Client: The target is the HTH-type transcriptional regulator SarZ, from Bacillota.

Target sequence: MDKDLLNDMVVDLFHGISYEEEKAVITEEFKDISNKDLHIIDVIGIKQPKNMSSIAKDLNITVGTLTIAINNLLKKGYVKRKRGEKDRRVVYISLSEKGRRAYKHHQDFHREMIRGLLEPLNEEEEKMLIRVMQYFHDYYKKKK

Starting minibinder: SEERKERVYERAVAAGEFILRRTEEAGERPTPSTWFKVFVVSYYLIRALLAEVAEEEAAEAAQ

Predicted complex (target, then binder):
Amino acid sequence: MDKDLLNDMVVDLFHGISYEEEKAVITEEFKDISNKDLHIIDVIGIKQPKNMSSIAKDLNITVGTLTIAINNLLKKGYVKRKRGEKDRRVVYISLSEKGRRAYKHHQDFHREMIRGLLEPLNEEEEKMLIRVMQYFHDYYKKKK
Amino acid sequence: SEERKERVYERAVAAGEFILRRTEEAGERPTPSTWFKVFVVSYYLIRALLAEVAEEEAAEAAQ
């Protein structure tokens, strides 16, 4: 397989997957959600509330730009905003109940798609896939 | 052959590293969506490239 053709395939798959992720999350309940919204929701996560500076850093945008995006997500009902108890200048963001459901729905899409993809694998394909996934798992842990 | 299979591994890793590098160059951290894309890309590349190896080896055996 030609190296340039392989690169084109990877780029096309990446974009197509991004489109399918967005399409799969759009439902009656989440009809107003975009890939940008999902990315922000993923960064906020379901654990402890995060301050605005931390979220902006993770997204590589200014706090001013993040404020606009958070206000939009507030209006749509996906996030909650609360001032800090010790330092009331600090603003914390967390997912609302609707936001947590959107997060879970997105994760369920990933889980269900992976399950379907794994089903038809033969032994050789499975061994190779495990090797590759193990490489990236080790890479991620080393970077932490 | 084991050599052909090792090249499949190397190419799949290179594709996933490309995705991660583009994410880092954008100043972003990998998200669950990022890792999902690495998985799906790896899955399809491995299947396509191992099928190529099998075809090449079948052609050689038929000689």
């Amino acid at each position: 397989m030609d190296k340039d053709l392989l690169n084109d395939m990877v780029v096309d798959l990446f974009h197509g997957i991004s489109y399918e992720e967005e399409k799969a999350v759009i439902t009656e309940e989440f009809k107003d959600i975009s890939n940008k919204d999902l990315h922000i929701i993923d960064v906020i996560g379901i654990k402890q509330p995060k301050n605005m500076s931390s979220i902006a850093k993770d997204l590589n945008i200014t706090v001013g730009t993040l404020t606009i995006a958070i206000n939009n997500l507030l209006k749509k009902g996906y996030v909650k905003r609360k001032r800090g108890e010790k330092d009331r200048r600090v603003v914390y963001i967390s997912l609302s109940e609707k936001g947590r459901r959107a997060y879970k729905h997105h994760q369920d899409f990933h889980r269900e798609m992976i399950r379907g993809l794994l089903e038809p694998l033969n032994e050789e394909e499975e061994k190779m896939l495990i090797r590759v996934m193990q490489y990236f798992h080790d890479y991620y842990k080393k970077k932490k | 052959s084991e050599e052909r299979k090792e090249r499949v591994y190397e190419r799949a890793v290179a594709a996933g590293e490309f995705i991660l590098r583009r994410t880092e160059e954008a100043g972003e951290r990998p998200t669950p969506s990022t890792w999902f894309k690495v998985f799906v890309v790896s899955y399809y590349l491995i299947r396509a490239l191992l099928a190529e190896v099998a075809e090449e080896e079948a052609a050689e055996a038929a000689q």

Consultant: Every structure and binding effect we discuss is predicted by computation, not measured in a laboratory.

Client: What happens when the binder's glutamate 17 and phenylalanine 18 both go to leucine?

Consultant: Predicted binding is about the same, so the starting design remains the incumbent, our best so far. Binder Glu17 hydrogen-bonds to target Tyr135. Leucine cannot, but it keeps target Phe136 and reaches Tyr139, perhaps compensating. Binder position 18 makes little contact either way.

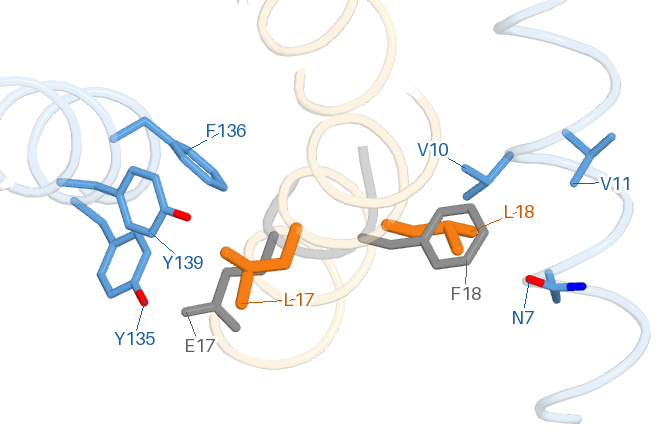
Glutamate 17 and phenylalanine 18 to leucine, with old side chains gray, new ones orange, and target residues, including Val10, Tyr135, Phe136 and Tyr139, blue. Here and below, any dashes link polar atoms that lie close in one sampled model; the text counts only contacts that most of the models share.

Client: And glutamate 24 to lysine, with glutamate 52 to phenylalanine?

Consultant: This variant is predicted to bind much like the incumbent, which stays. Binder Glu24's salt bridge to target Lys143 becomes a meeting of like charges, and Phe52 finds no steady partner. Either that bridge matters little, or new packing elsewhere, such as binder Phe18 against target Val10 and Val11, offsets it.

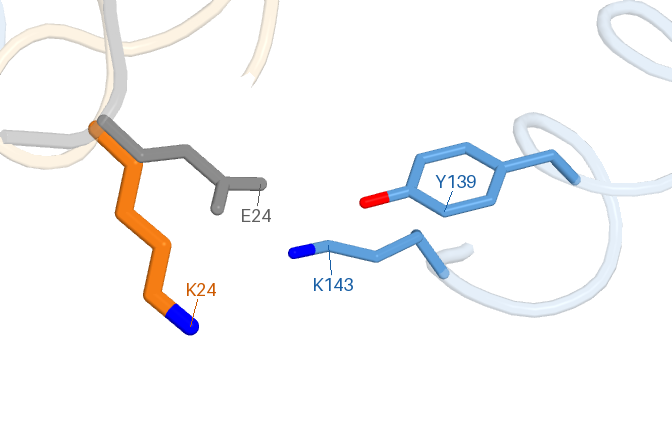
Glutamate 24 to lysine, beside target Tyr139 and Lys143.

Client: What about tyrosine 9 to aspartate and arginine 47 to asparagine?

Consultant: That is predicted to bind far worse and is dropped. Binder Tyr9 lies against target Met128, Arg131 and Val132, while binder Arg47 touches target Leu121 and pairs with Glu125. Short polar replacements probably cannot cover that surface, but the variant cannot be placed reliably, so its contacts are unknown.

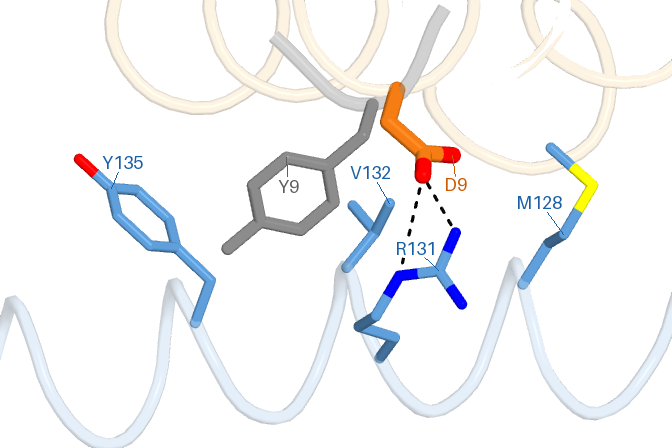
Tyrosine 9 to aspartate, with target Met128, Arg131, Val132 and Tyr135.

Client: Glycine 16 to tryptophan, plus phenylalanine 36 to leucine?

Consultant: The incumbent stands, as these swaps are predicted to bind far worse. Binder Phe36 nestles among target Ile17, Phe109, His110, Met113 and Ile114, and binder Gly16 grazes target Phe136. Leucine may underfill the pocket, or tryptophan may crowd the interface. With no trustworthy arrangement for this variant, neither can be singled out.

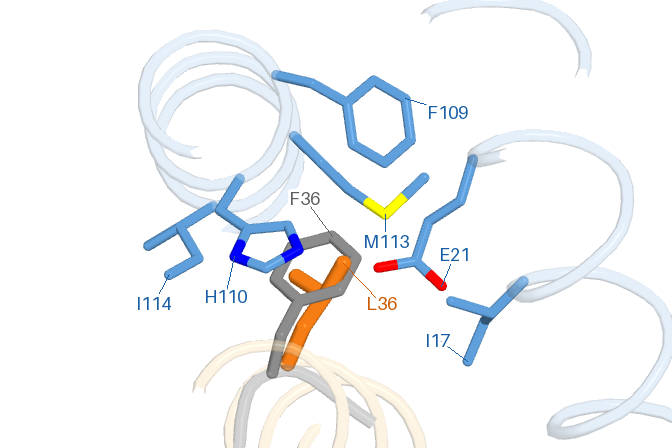
Phenylalanine 36 to leucine, among target Ile17, Phe109, His110, Met113 and Ile114.

Client: How do threonine 31 to serine and tyrosine 43 to valine fare?

Consultant: Predicted binding is essentially unchanged, and neither is kept. Binder Ser31 touches target His39 as threonine does. Binder Val43 gives up tyrosine's hydrogen bond to the target's Leu117 backbone and trades Leu121 for Leu129, suggesting that a small hydrophobic side chain suffices among these leucines.

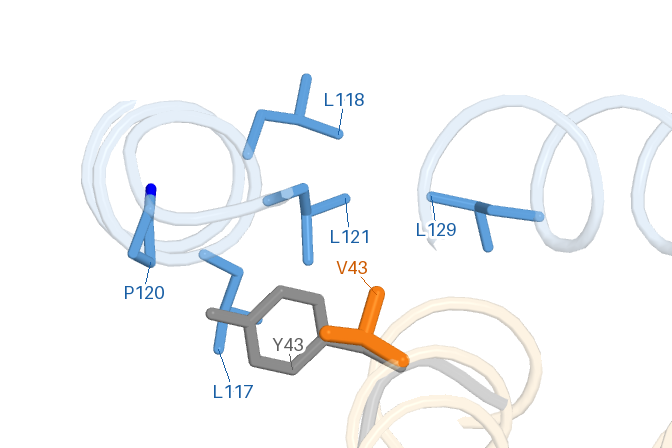
Tyrosine 43 to valine, near target Leu117, Leu121 and Leu129.

Client: Take valine 13 to alanine with serine 33 to asparagine.

Consultant: The variant is predicted to bind worse, so it is set aside. Binder Ala13 keeps target Tyr135 but falls short of Val132. Binder Asn33 adds a hydrogen bond to target His110, yet binder Lys37 loses its salt bridge to target Glu21. Those losses plausibly outweigh the gain.

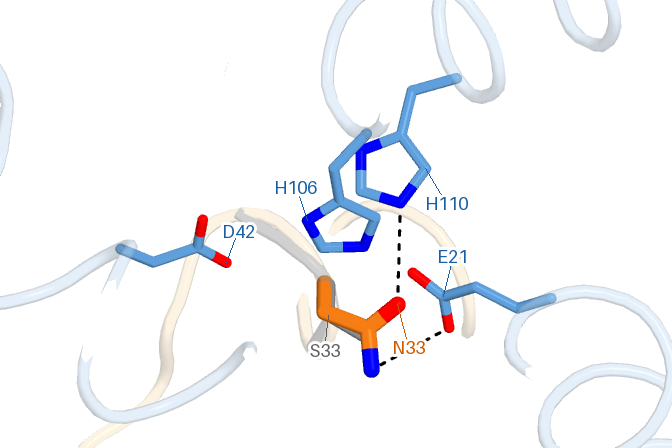
Serine 33 to asparagine, with target Glu21, His106 and His110.

Client: What of proline 32 to arginine, paired with tyrosine 43 to valine?

Consultant: This is predicted to bind better and becomes the incumbent. Binder Pro32 only brushes target Gln107 and His110; arginine rests against both and reaches the target's negatively charged Asp42 for a salt bridge. Binder Val43 again meets target Leu117 and Leu129. Since the earlier variant containing Val43 is neutral, arginine seems the likelier contributor, though it is not tested alone.

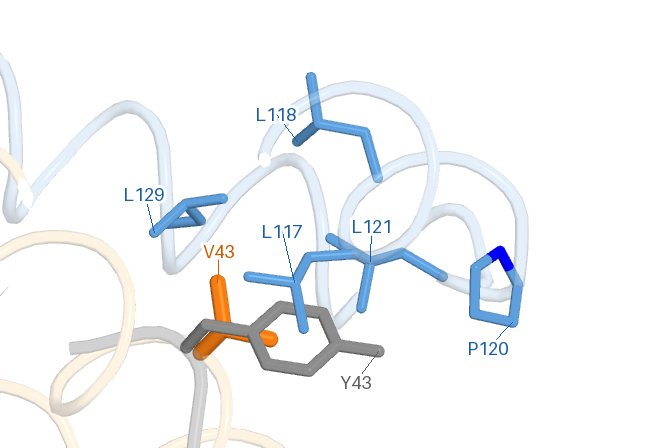
Tyrosine 43 to valine, alongside target Leu117, Leu118, Leu121 and Leu129.

Client: Tyrosine 9 to glutamate and serine 33 to tyrosine?

Consultant: Together they are predicted to bind worse, and both are discarded. Binder Glu9 gains a salt bridge to target Arg131 but loses Val132, and binder Glu6 loses its own bridge to that arginine. Binder Tyr33 adds a hydrogen bond to target Ser18, while binder Arg32 leaves target His110. The new polar contacts may simply displace useful ones.

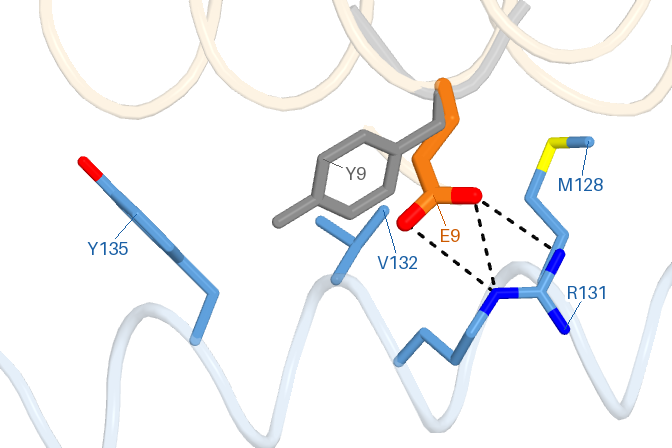
Tyrosine 9 to glutamate, facing target Met128, Arg131 and Val132.

Client: Suppose we change phenylalanine 36 to arginine and phenylalanine 39 to tryptophan.

Consultant: It is predicted to bind far worse, leaving the incumbent in place. The binder shifts, and its Arg36 pairs with target Asp12 instead of filling phenylalanine's pocket. Binder Trp39 keeps target Leu129 and Met133 and gains Met9, but loses Ile114, Leu117 and Leu118. This greasy region probably resists the charge, the extra bulk, or both.

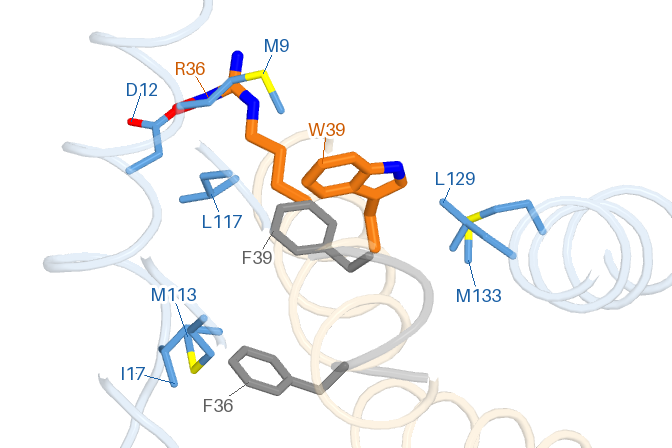
Phenylalanine 36 to arginine and phenylalanine 39 to tryptophan, with target Met9, Asp12, Ile17, Leu129 and Met133.

Client: How about isoleucine 19 to valine, arginine 29 to lysine and threonine 31 to asparagine?

Consultant: The variant is predicted to bind better, so all three carry forward. In the binder's loop, Arg29 leans on target Asp58 and Asn60, whereas lysine hydrogen-bonds to the target's Lys57 backbone. Binder Asn31 adds a hydrogen bond to the existing contact with target His39, and binder Val19 retains target Phe14. Firmer polar anchoring of the loop could explain it, but no swap is isolated.

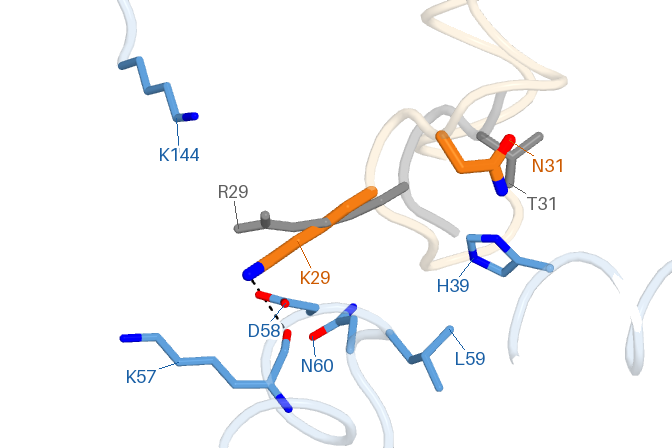
Arginine 29 to lysine and threonine 31 to asparagine, near target His39, Lys57, Asp58 and Asn60.

Client: And tyrosine 44 to phenylalanine with leucine 49 to tyrosine?

Consultant: Predicted binding holds level, so the incumbent stays. Binder Phe44 keeps target Leu13 but loses Leu117, while binder Tyr49 reaches target Leu6 as well as Met1. With some other contacts also slipping, the added packing may merely balance the losses.

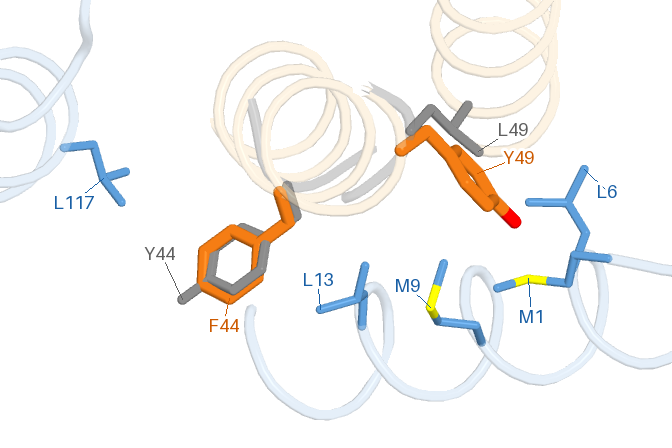
Tyrosine 44 to phenylalanine and leucine 49 to tyrosine, with target Met1, Leu6, Leu13 and Leu117.

Client: What comes of alanine 15 to glycine and arginine 22 to leucine?

Consultant: This pair is predicted to bind better, giving a new incumbent. Binder position 22 sits against target Phe14 before and after, and nonpolar leucine may suit that ring better. Binder Gly15 nearly lets go of target Val10, while binder Phe18 gains target Asn7 and binder Lys37 hydrogen-bonds to target Ser18. The helices may settle differently, and the credit cannot be divided.

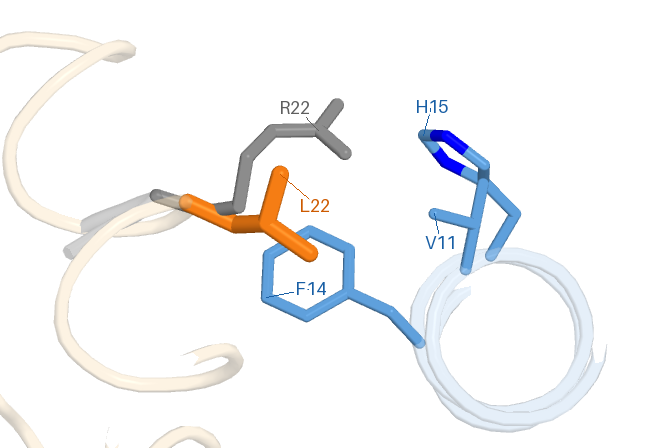
Arginine 22 to leucine, beside target Val11, Phe14 and His15.

Client: Glutamate 17 to aspartate, together with alanine 26 to glutamine?

Consultant: No real change in binding is predicted, and neither is adopted. The shorter binder Asp17 keeps target Phe136 but loses Tyr135, hydrogen bond included. Binder Gln26 reaches target Phe14, which alanine does not, possibly evening things out.

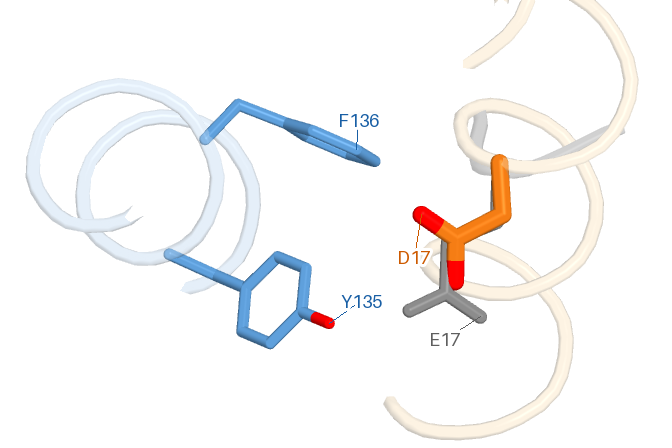
Glutamate 17 to aspartate, next to target Tyr135 and Phe136.

Client: What if alanine 26 to glutamine comes with phenylalanine 39 to leucine and alanine 48 to glutamine?

Consultant: It is predicted to bind about as well as the incumbent, which remains. Binder Leu39 loses target Leu118 but keeps Ile114, Leu117, Leu129 and Met133, so leucine apparently does much of the ring's hydrophobic job. Binder Gln26 and Gln48 touch target Phe14 and Met1, respectively, which could mask a small cost.

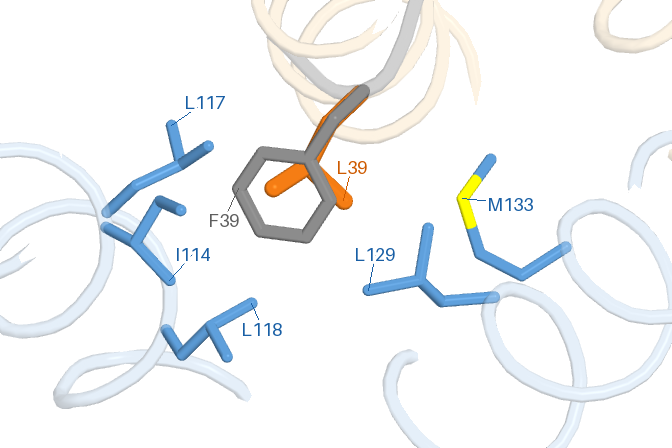
Phenylalanine 39 to leucine, among target Ile114, Leu117, Leu118, Leu129 and Met133.

Client: Consider arginine 32 to serine, lysine 37 to threonine and isoleucine 46 to asparagine.

Consultant: That variant is predicted to bind far worse and is dropped. Binder positions 32 and 37 lose their salt bridges to target Asp42 and Glu21, although serine still hydrogen-bonds to the aspartate. Binder Ile46 spans target Glu125, Met128, Leu129 and Val132, whereas asparagine keeps only Met128. Lost charge pairing and lost hydrophobic cover may both contribute.

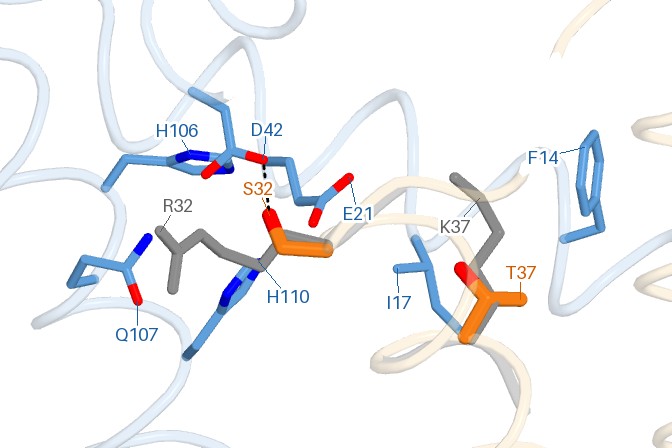
Arginine 32 to serine and lysine 37 to threonine, with target Phe14, Ile17, Glu21, Asp42 and His110.

Client: And arginine 11 to isoleucine, phenylalanine 36 to tyrosine and leucine 45 to tyrosine?

Consultant: These are predicted to bind worse, so the incumbent holds. Binder Ile11 loses arginine's hydrogen bond to the target's Met1 backbone, while binder Tyr45 gains one to the target's Leu6 backbone. Binder Tyr36 keeps its pocket and adds target Glu21. These contacts do not clearly explain the decline; burying a hydroxyl, or reduced packing at binder Tyr44, Ile46 and Arg47, might.

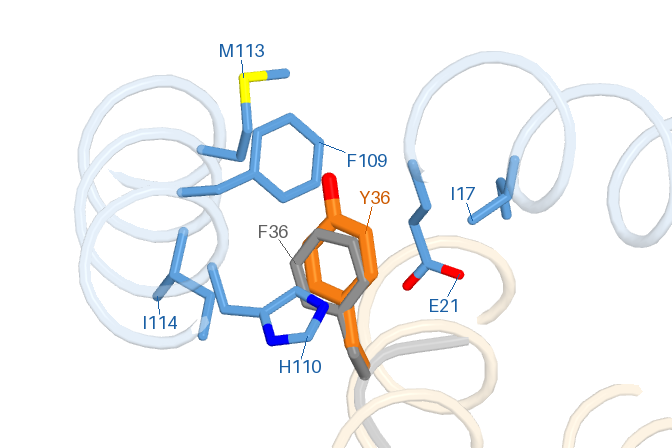
Phenylalanine 36 to tyrosine, among target Ile17, Glu21, Phe109, His110 and Met113.

Client: Which design comes out best overall?

Consultant: The last incumbent, which is predicted to bind far better than the start, with a confidently modelled interface. It carries alanine 15 to glycine, isoleucine 19 to valine, arginine 22 to leucine, arginine 29 to lysine, threonine 31 to asparagine, proline 32 to arginine and tyrosine 43 to valine.

Final sequence: SEERKERVYERAVAGGEFVLRLTEEAGEKPNRSTWFKVFVVSVYLIRALLAEVAEEEAAEAAQ

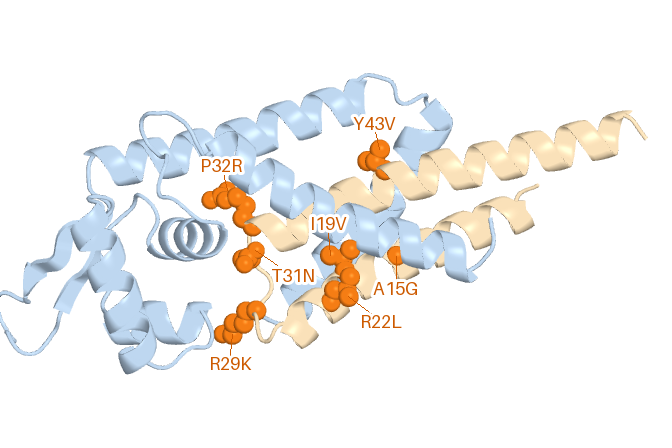
The whole final complex, with the target pale blue, the binder pale orange, and side chains that differ from the start as orange spheres.

Client: So what does SarZ want from a binder?

Consultant: The predictions favor a hydrophobic face on the binder's second helix: Phe36 in the pocket around target Ile17 and Met113, with binder Phe39 and Ile46 near target Leu129. Leucine appears tolerated at binder position 39, and valine at 43. On the first helix, they favor binder Tyr9 and Val13 over target Val132, and nonpolar binder residues at 19 and 22 against target Phe14.

Around that core, they favor long positive side chains at binder positions 32 and 37, facing target Asp42 and Glu21, and hydrogen-bonding loop residues at binder positions 29 and 31. Binder Arg47 stays paired with target Glu125, while binder positions 17 and 24 look forgiving.

Because the swaps come in groups, the cautions are inferences: avoid replacing the binder's Phe36, putting acids at 9, enlarging 16 or 33, and substituting short polar residues at 32, 37, 46 or 47. An extra hydrogen bond does not ensure better predicted binding when existing packing or salt bridges give way.